# Designing a nanobody against an LprI-like protein

The target is a lysozyme inhibitor LprI-like N-terminal domain-containing protein from Methylobacteriaceae. The sequence shown may be just one domain of it.

Target sequence: MRSFRAILILSAWALAAPSLAQETDRPASPAKDAAVIEACLTGKETSAQRRTCIGRVSGPCQETPDGSSTVGMMTCFDREHTVWDTLLNRAYREAMAGFDEAGKTDLKGVQQTWLKFRAQACEWPGRVYPGGTIGGPLSAECIMDQTALRALDLMTIRDSLEQR

Starting nanobody: QVQLQESGGGLVQAGGSLRLSCAASGTSISALAMGWYRQAPGKERELVAGISYRGGTYYADSVKGRFTISRDNAKNTVYLQMNSLKPEDTAVYYCAVALSDSSKDSKDYLYWGQGTQVTVSS

A model of the two together, with the target as the first chain:
């Protein structure tokens, strides 16, 4: 019944996701945003060098007309956060693969503490600026920065386990 | 010190509805990705639904169109609305905090509630 066209449409949807977006000042797709950060990280070996890659999506994003408003700035930070969130998850799993069971338990405990820390640390802008609109962008930037810094720490742990 | 407390489980007839709640304490959930897992007897835990800290959602194929995950950051609570329940939905349902918005493996869920039983009679 009904040809495999429905299956092809579903497959194309899964491959391209939001390919139907009509964009004039081109927001990067998640894949393009990831490529920007990963290209920056390539060939950088120290934590200090890798930290220079924080902001490489959100910075240019905020320079666009759509990215300079309050909501626009939050969107820009959220775009880059999505990249660092994916990198964090990957680096955590890679580091876990290099540890024995005691090390895995310890790393999990650190990540639990870090999640609580980020959640609490990034709520202060709303407490300092209650009812103000500046708290949103500051919180979104905090979440992006904390996620990026933790992802880089996990990459250092992973790299250290591989070189030992 | 972080605690997740599920509620709203119980016995319901097939076709019925339940709303599960997960109240968090010891942390704000506003920057956390959250998920609902379930485990039927003799089965492995499976991710049923997930919600990113910004509100993006994920659903397992077996529950799409029937279940809805939502969050209320002001109440520090995550919900699972379960409609059109089937006997195969019978399980213990767990609320959990994910490592990241992209976490799908149970090993990448770092805080867990104690679970609430959902039983769907035929």
């Amino acid at each position: 019944m009904r040809s495999f066209r429905a299956i092809l449409i579903l497959s194309a949807w899964a491959l391209a996701a939001p390919s139907l977006a009509q964009e004039t000042d081109r927001p990067a797709s998640p894949a393009k945003d990831a490529a920007v950060i990963e290209a920056c990280l390539t060939g950088k070996e120290t934590s200090a060098q890798r930290r220079t890659c924080i902001g490489r999506v959100s910075g240019p994003c905020q320079e666009t007309p759509d990215g300079s408003s309050t909501v626009g700035m939050m969107t820009c930070f959220d775009r880059e956060h999505t990249v660092w969130d994916t990198l964090l998850n990957r680096a955590y799993r890679e580091a876990m693969a290099g540890f024995d069971e005691a090390g895995k338990t310890d790393l999990k405990g650190v990540q639990q503490t870090w999640l609580k820390f980020r959640a609490q640390a990034c709520e202060w802008p709303g407490r300092v600026y209650p009812g103000g609109t500046i708290g949103g962008p500051l919180s979104a930037e905090c979440i992006m920065d904390q996620t990026a810094l933790r992802a880089l720490d996990l990459m250092t742990i992973r790299d250290s386990l591989e070189q030992r | 010190q972080v605690q997740l407390q599920e509620s709203g489980g119980g016995l319901v007839q097939a076709g019925g509805s339940l709303r599960l709640s997960c109240a968090a304490s010891g942390t704000s959930i506003s920057a956390l990705a959250m998920g609902w897992y379930r485990q039927a007897p003799g089965k492995e835990r499976e991710l049923v639904a997930g919600i990113s800290y910004r509100g993006g959602t994920y659903y397992a194929d077996s529950v799409k169109g029937r279940f809805t995950i939502s969050r209320d950051n002001a109440k520090n609570t995550v919900y699972l609305q379960m409609n059109s329940l089937k006997p195969e939905d019978t399980a213990v349902y767990y609320c959990a905090v994910a490592l990241s918005d992209s976490s799908k493996d149970s090993k990448d869920y770092l805080y867990w509630g104690q679970g609430t039983q959902v039983t769907v009679s035929s």

The site is a helical surface. Target D78, H81, D85, N89 and R93 form a polar stretch, while L88, Y92, L115, A119 and I143 offer nonpolar surface among residues such as Q111, Q112 and R118. The nanobody meets it with all three binding loops, CDR1, CDR2 and CDR3.

Every structure and outcome here is computed, and none rests on a binding measurement. Residues are numbered sequentially along each chain, without an antibody numbering scheme. All mutations are in the nanobody, and each mutant is compared with the parent, the best design so far.

## 1. S100A, D105R, K107E

Together, these CDR3 mutations are predicted to stabilize the complex. Binder A100 still rests against target N89 but lacks the serine's hydrogen bond. D105 formed a salt bridge with target R93, whereas R105 lies against it despite their shared positive charge. E107 grazes target Y92, where K107 had no lasting contact.

Losing polar bonds would usually be a cost, so the contacts do not explain the gain, and no one mutation can take the credit. This mutant becomes the parent.

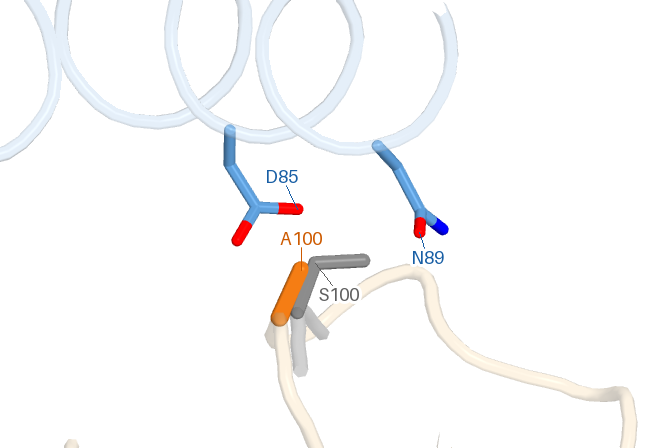
S100A near target D85 and N89, with the old side chain in gray, the new one in orange and target residues in blue. In every panel, a dashed line is a polar contact in that particular model; only those that persist from model to model count as bonds in the text.

## 2. S28R, S102G, E107G

This combination is predicted to destabilize the complex strongly. In CDR1, R28 only brushes target A119 and E123, as the parent's serine does. In CDR3, S102 hydrogen-bonds to target D85 and N89, but G102 keeps just a faint touch on D85, and G107 drops the light contact with Y92. The lost bonds are a plausible cause, and the glycines may also loosen the loop.

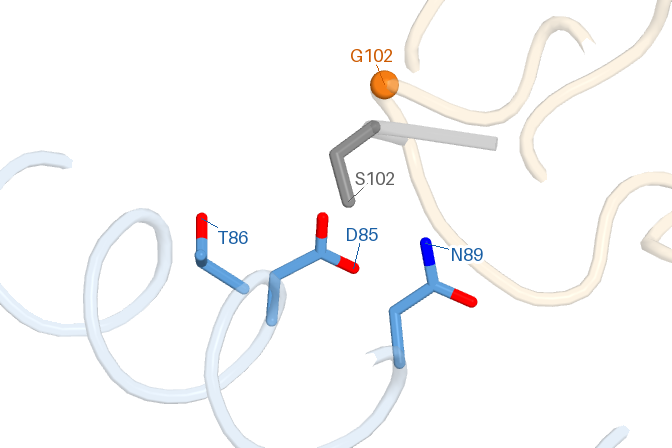
S102G with target D85, T86 and N89.

## 3. L110E

A large predicted destabilization follows from L110E alone. The parent's L110, in CDR3, nestles against target K108, Q111, Q112 and L115, and makes a backbone hydrogen bond to Q112. Glutamate gives these up to contact and hydrogen-bond with target Y92. The pose shifts, and binder A31 loses its backbone bond to target R118. A charged group probably suits this patch poorly, since even its polar residues offer carbon-rich stems to a leucine.

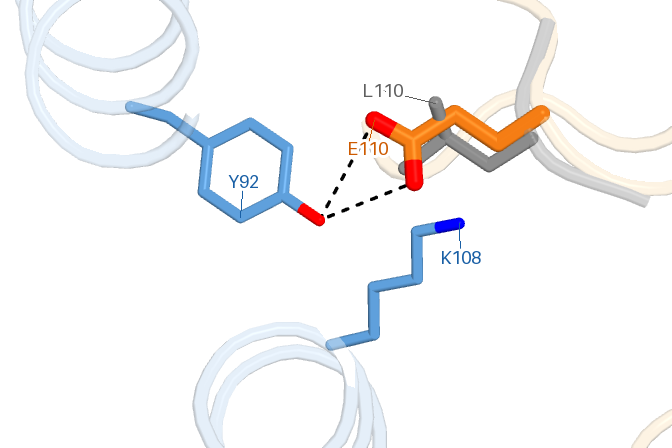
L110E with target Y92 and K108, the old binder overlaid on the new pose.

## 4. L110Y

Tyrosine at the same position is predicted to destabilize the complex greatly. It keeps contact with target Q112 and L115 but loses K108, Q111 and the backbone bond. Binder L99 also parts from target L88, and binder Y111 loses its hold on Q112. The ring seems to fit badly enough to disturb its neighbors.

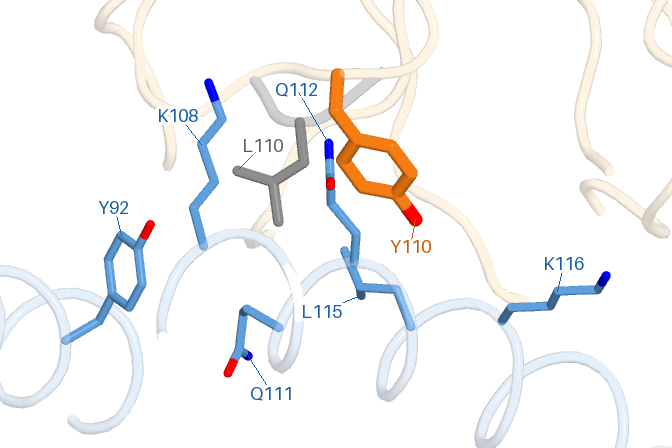
L110Y among target Y92, K108, Q111, Q112, L115 and K116.

## 5. L110W

With L110W, the predicted destabilization is again large. Tryptophan retains only target Q112 and L115 from the leucine's partners. The backbone bond goes, as do L99's contact with target L88 and Y111's hydrogen bond. The two aromatic mutants suggest that shape matters here and that extra hydrophobic bulk cannot replace it.

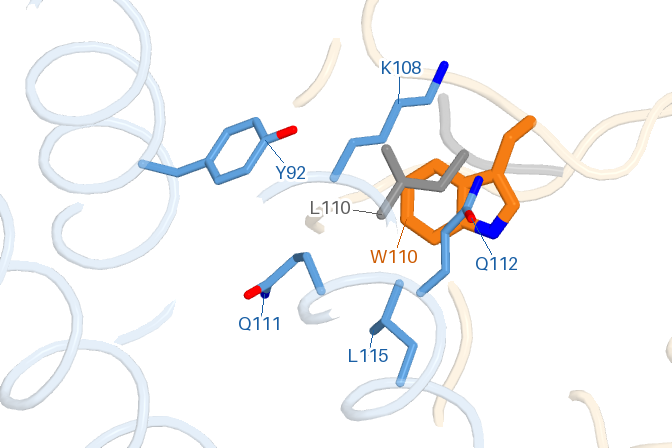
L110W among target Y92, K108, Q111, Q112 and L115.

## 6. S102T, S103D, R105D

These CDR3 mutations are predicted to destabilize the complex severely. T102 preserves the serine's bonds to target D85 but not to N89. Position 103 moves from brushing N89 to brushing D85, bringing a negative charge toward another. D105 restores the starting residue without recovering its salt bridge to target R93.

Binder R54 gains hydrogen bonds to target H81 and T82, but contacts with M74 and L88 vanish. Charge repulsion may contribute, though the mutations cannot be separated.

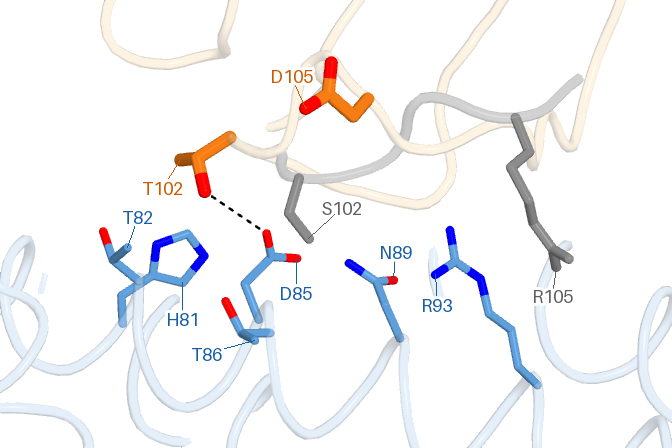
S102T and R105D with target H81, T82, D85, T86, N89 and R93.

## 7. Y53L, S102L, L110D

The prediction for this trio is a strongly destabilized complex. No reliable binding arrangement emerges, so the new contacts are unknown. In the parent, Y53 of CDR2 lies against target H81 and I143, S102 bonds to D85 and N89, and L110 covers the patch around L115. Removing a ring and a hydroxyl while adding a charge at 110 may disrupt too much at once.

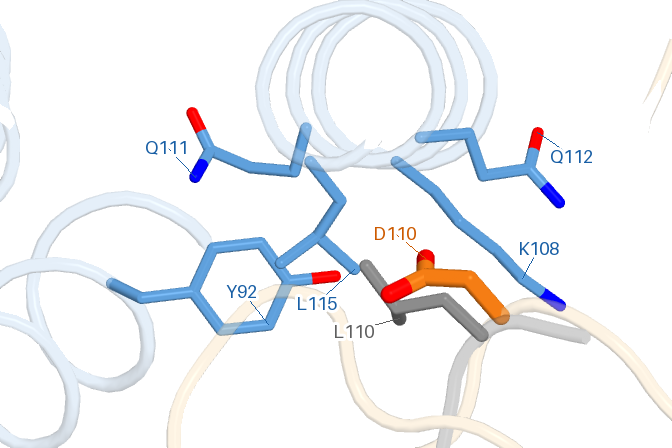
L110D overlaid on the earlier design's pose, with target Y92, K108, Q111, Q112 and L115.

## 8. S28R, S103Y, L110I

This set is predicted to destabilize the complex by a wide margin. R28 remains peripheral, and Y103 loses the serine's light touch on target N89. I110 keeps the backbone bond and contacts with target Q112 and L115, but misses K108 and Q111. A new salt bridge between binder D101 and target R118 evidently does not compensate. Isoleucine branches closer to the backbone than leucine and may fit less well, but it is not tested alone.

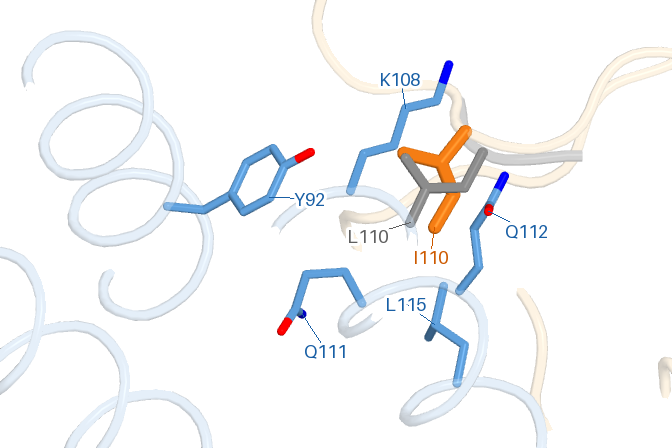
L110I among target Y92, K108, Q111, Q112 and L115.

## 9. Y111S

On its own, Y111S is predicted to destabilize the complex sharply. Binder Y111, at the end of CDR3, lies against target Q112 and hydrogen-bonds to its backbone. Serine only skims that residue, probably because it lacks the ring's reach and surface. New contacts from binder G26 and T27 to target K116 do not make up the difference.

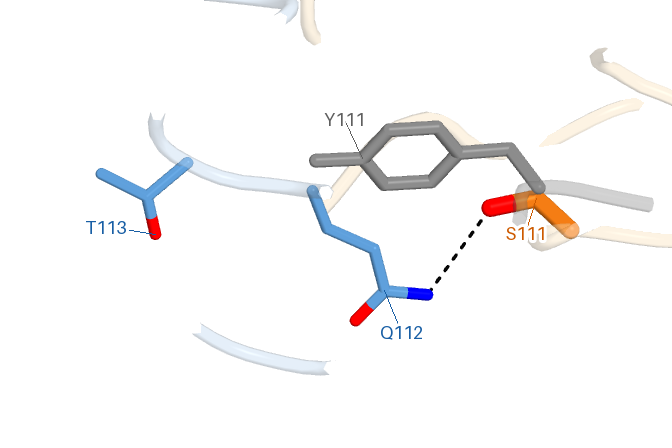
Y111S beside target Q112 and T113.

## 10. L99P

Proline at CDR3 position 99 brings a large predicted destabilization. L99 sits snugly against target L88, Y92 and Q111, whereas P99 makes only glancing contacts in that area. Binder L110 also loses target K108. The likely cost is lost hydrophobic packing, perhaps compounded by proline's constraint on the loop backbone.

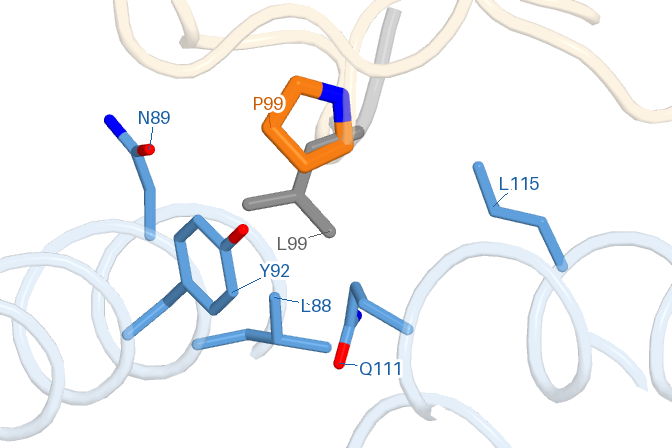
L99P among target L88, N89, Y92, Q111 and L115.

## 11. S28V, Y53S, D108S

These mutations, one in each loop, are predicted to destabilize the complex. V28 makes firmer contact with target E123, but S53 abandons the tyrosine's contacts with H81 and I143. Binder S108 trades the aspartate's salt bridge to target R93 for a hydrogen bond to N89. Binder A31 also loses target R118 and A119. Either the missing ring or the missing charge could be responsible.

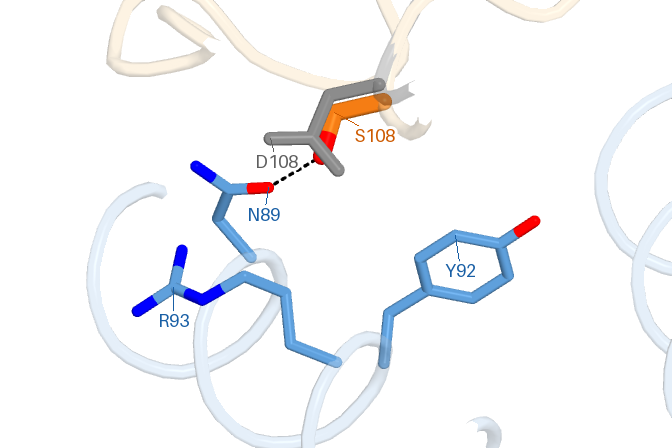
D108S with target N89, Y92 and R93.

## 12. D108E

The single mutation D108E is predicted to stabilize the complex. Glutamate keeps the salt bridge to target R93 while also touching and hydrogen-bonding to N89. Its extra methylene probably lets it reach both partners. Nearby, a hydrogen bond to N89 passes from binder S102 to S103, so that particular S102 bond appears dispensable. This mutant becomes the parent.

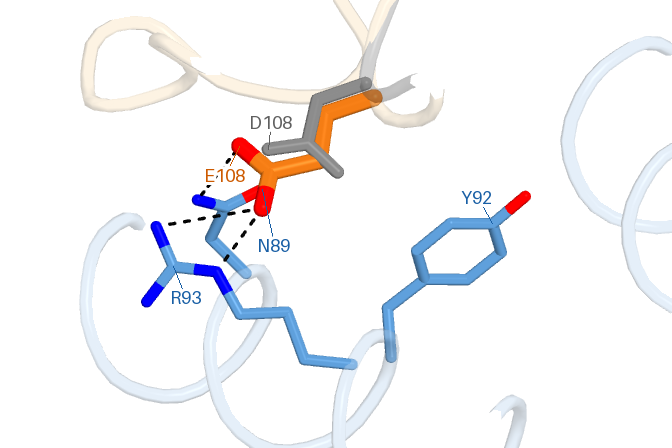
D108E with target N89, Y92 and R93.

## 13. G26S

G26S is predicted to leave the stability of the complex essentially unchanged. At this edge of CDR1, glycine grazes target K116 and serine grazes Q120. Neither makes a firm contact, which fits the neutral result. The parent keeps G26.

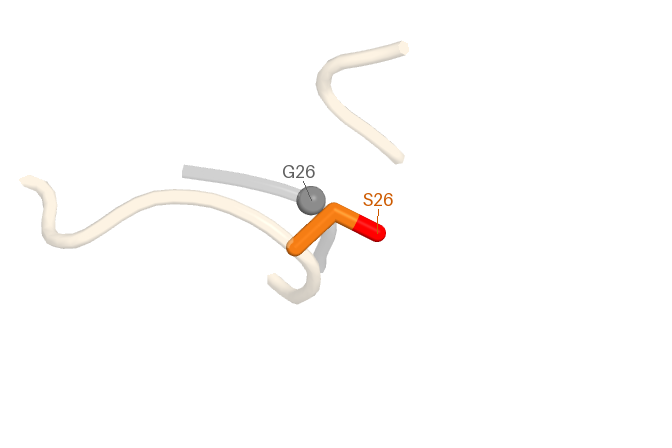
G26S, with no target residue close enough to be drawn.

## 14. G26E, R105Y, E108Q

Predicted destabilization is the result of this combination. E26 only brushes target Q120, and Y105 loses the arginine's contact with target R93. Q108 retains a hydrogen bond to target N89 but, being neutral, cannot form the salt bridge. Binder S102 gains bonds to N89, yet losing both residues' hold on R93 may outweigh them.

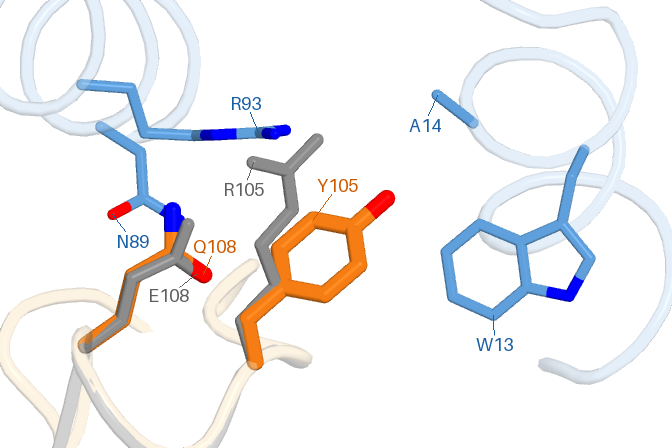
E108Q and R105Y with target W13, A14, N89 and R93, the old binder overlaid on the new pose.

## 15. L32M, R54Y, S102H

Together these are predicted to destabilize the complex heavily. In CDR1, M32 contacts target L115 as leucine does. In CDR2, Y54 still touches target D78 but loses the arginine's salt bridge to it and the contact with M74. H102 replaces the serine's hydrogen bonds to target D85 with faint contacts. The changes at 54 and 102 are the likelier causes.

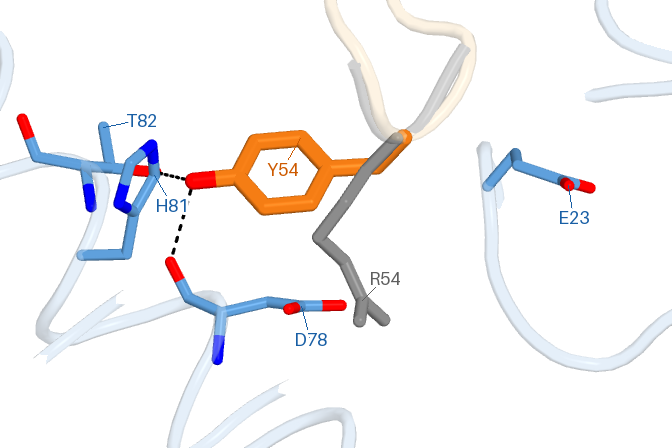
R54Y with target E23, D78, H81 and T82, the old binder overlaid on the new pose.

## What the target wants from a binder

The best design is mutant 12, carrying S100A, D105R, K107E and D108E. Its modelled interface is confident, and it is predicted to form a far more stable complex than the starting nanobody.

Final nanobody: QVQLQESGGGLVQAGGSLRLSCAASGTSISALAMGWYRQAPGKERELVAGISYRGGTYYADSVKGRFTISRDNAKNTVYLQMNSLKPEDTAVYYCAVALADSSKRSEEYLYWGQGTQVTVSS

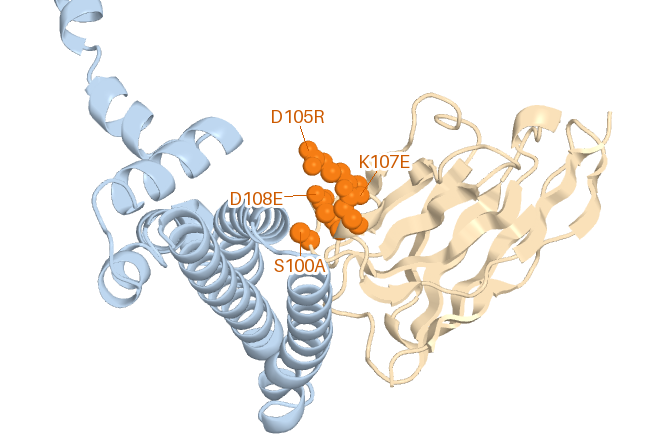
The final complex, with the target in pale blue, the binder in pale orange and side chains that differ from the start as orange spheres.

The predictions favor an interface centered on CDR3. Binder L99 supplies a nonpolar side chain for target L88, Y92 and Q111. Binder L110 fits against target Q111, Q112 and L115, and binder Y111 adds a ring and a hydrogen bond at Q112. At binder position 108, glutamate is favored over aspartate, apparently because it reaches both target R93 and N89. Single mutations support each of these choices.

Evidence from combined mutations is less certain. It favors a small hydroxyl side chain at binder 102 for target D85, an aromatic at 53 for H81 and I143, and a positive charge at 54 for D78. A100, R105 and E107 are favored only as a group, while position 26 tolerates glycine or serine.

The predictions argue against charges or large rings at binder 110, proline at 99 and serine at 111. They also caution against removing the charge at 108 or accepting a new hydrogen bond at the expense of close packing.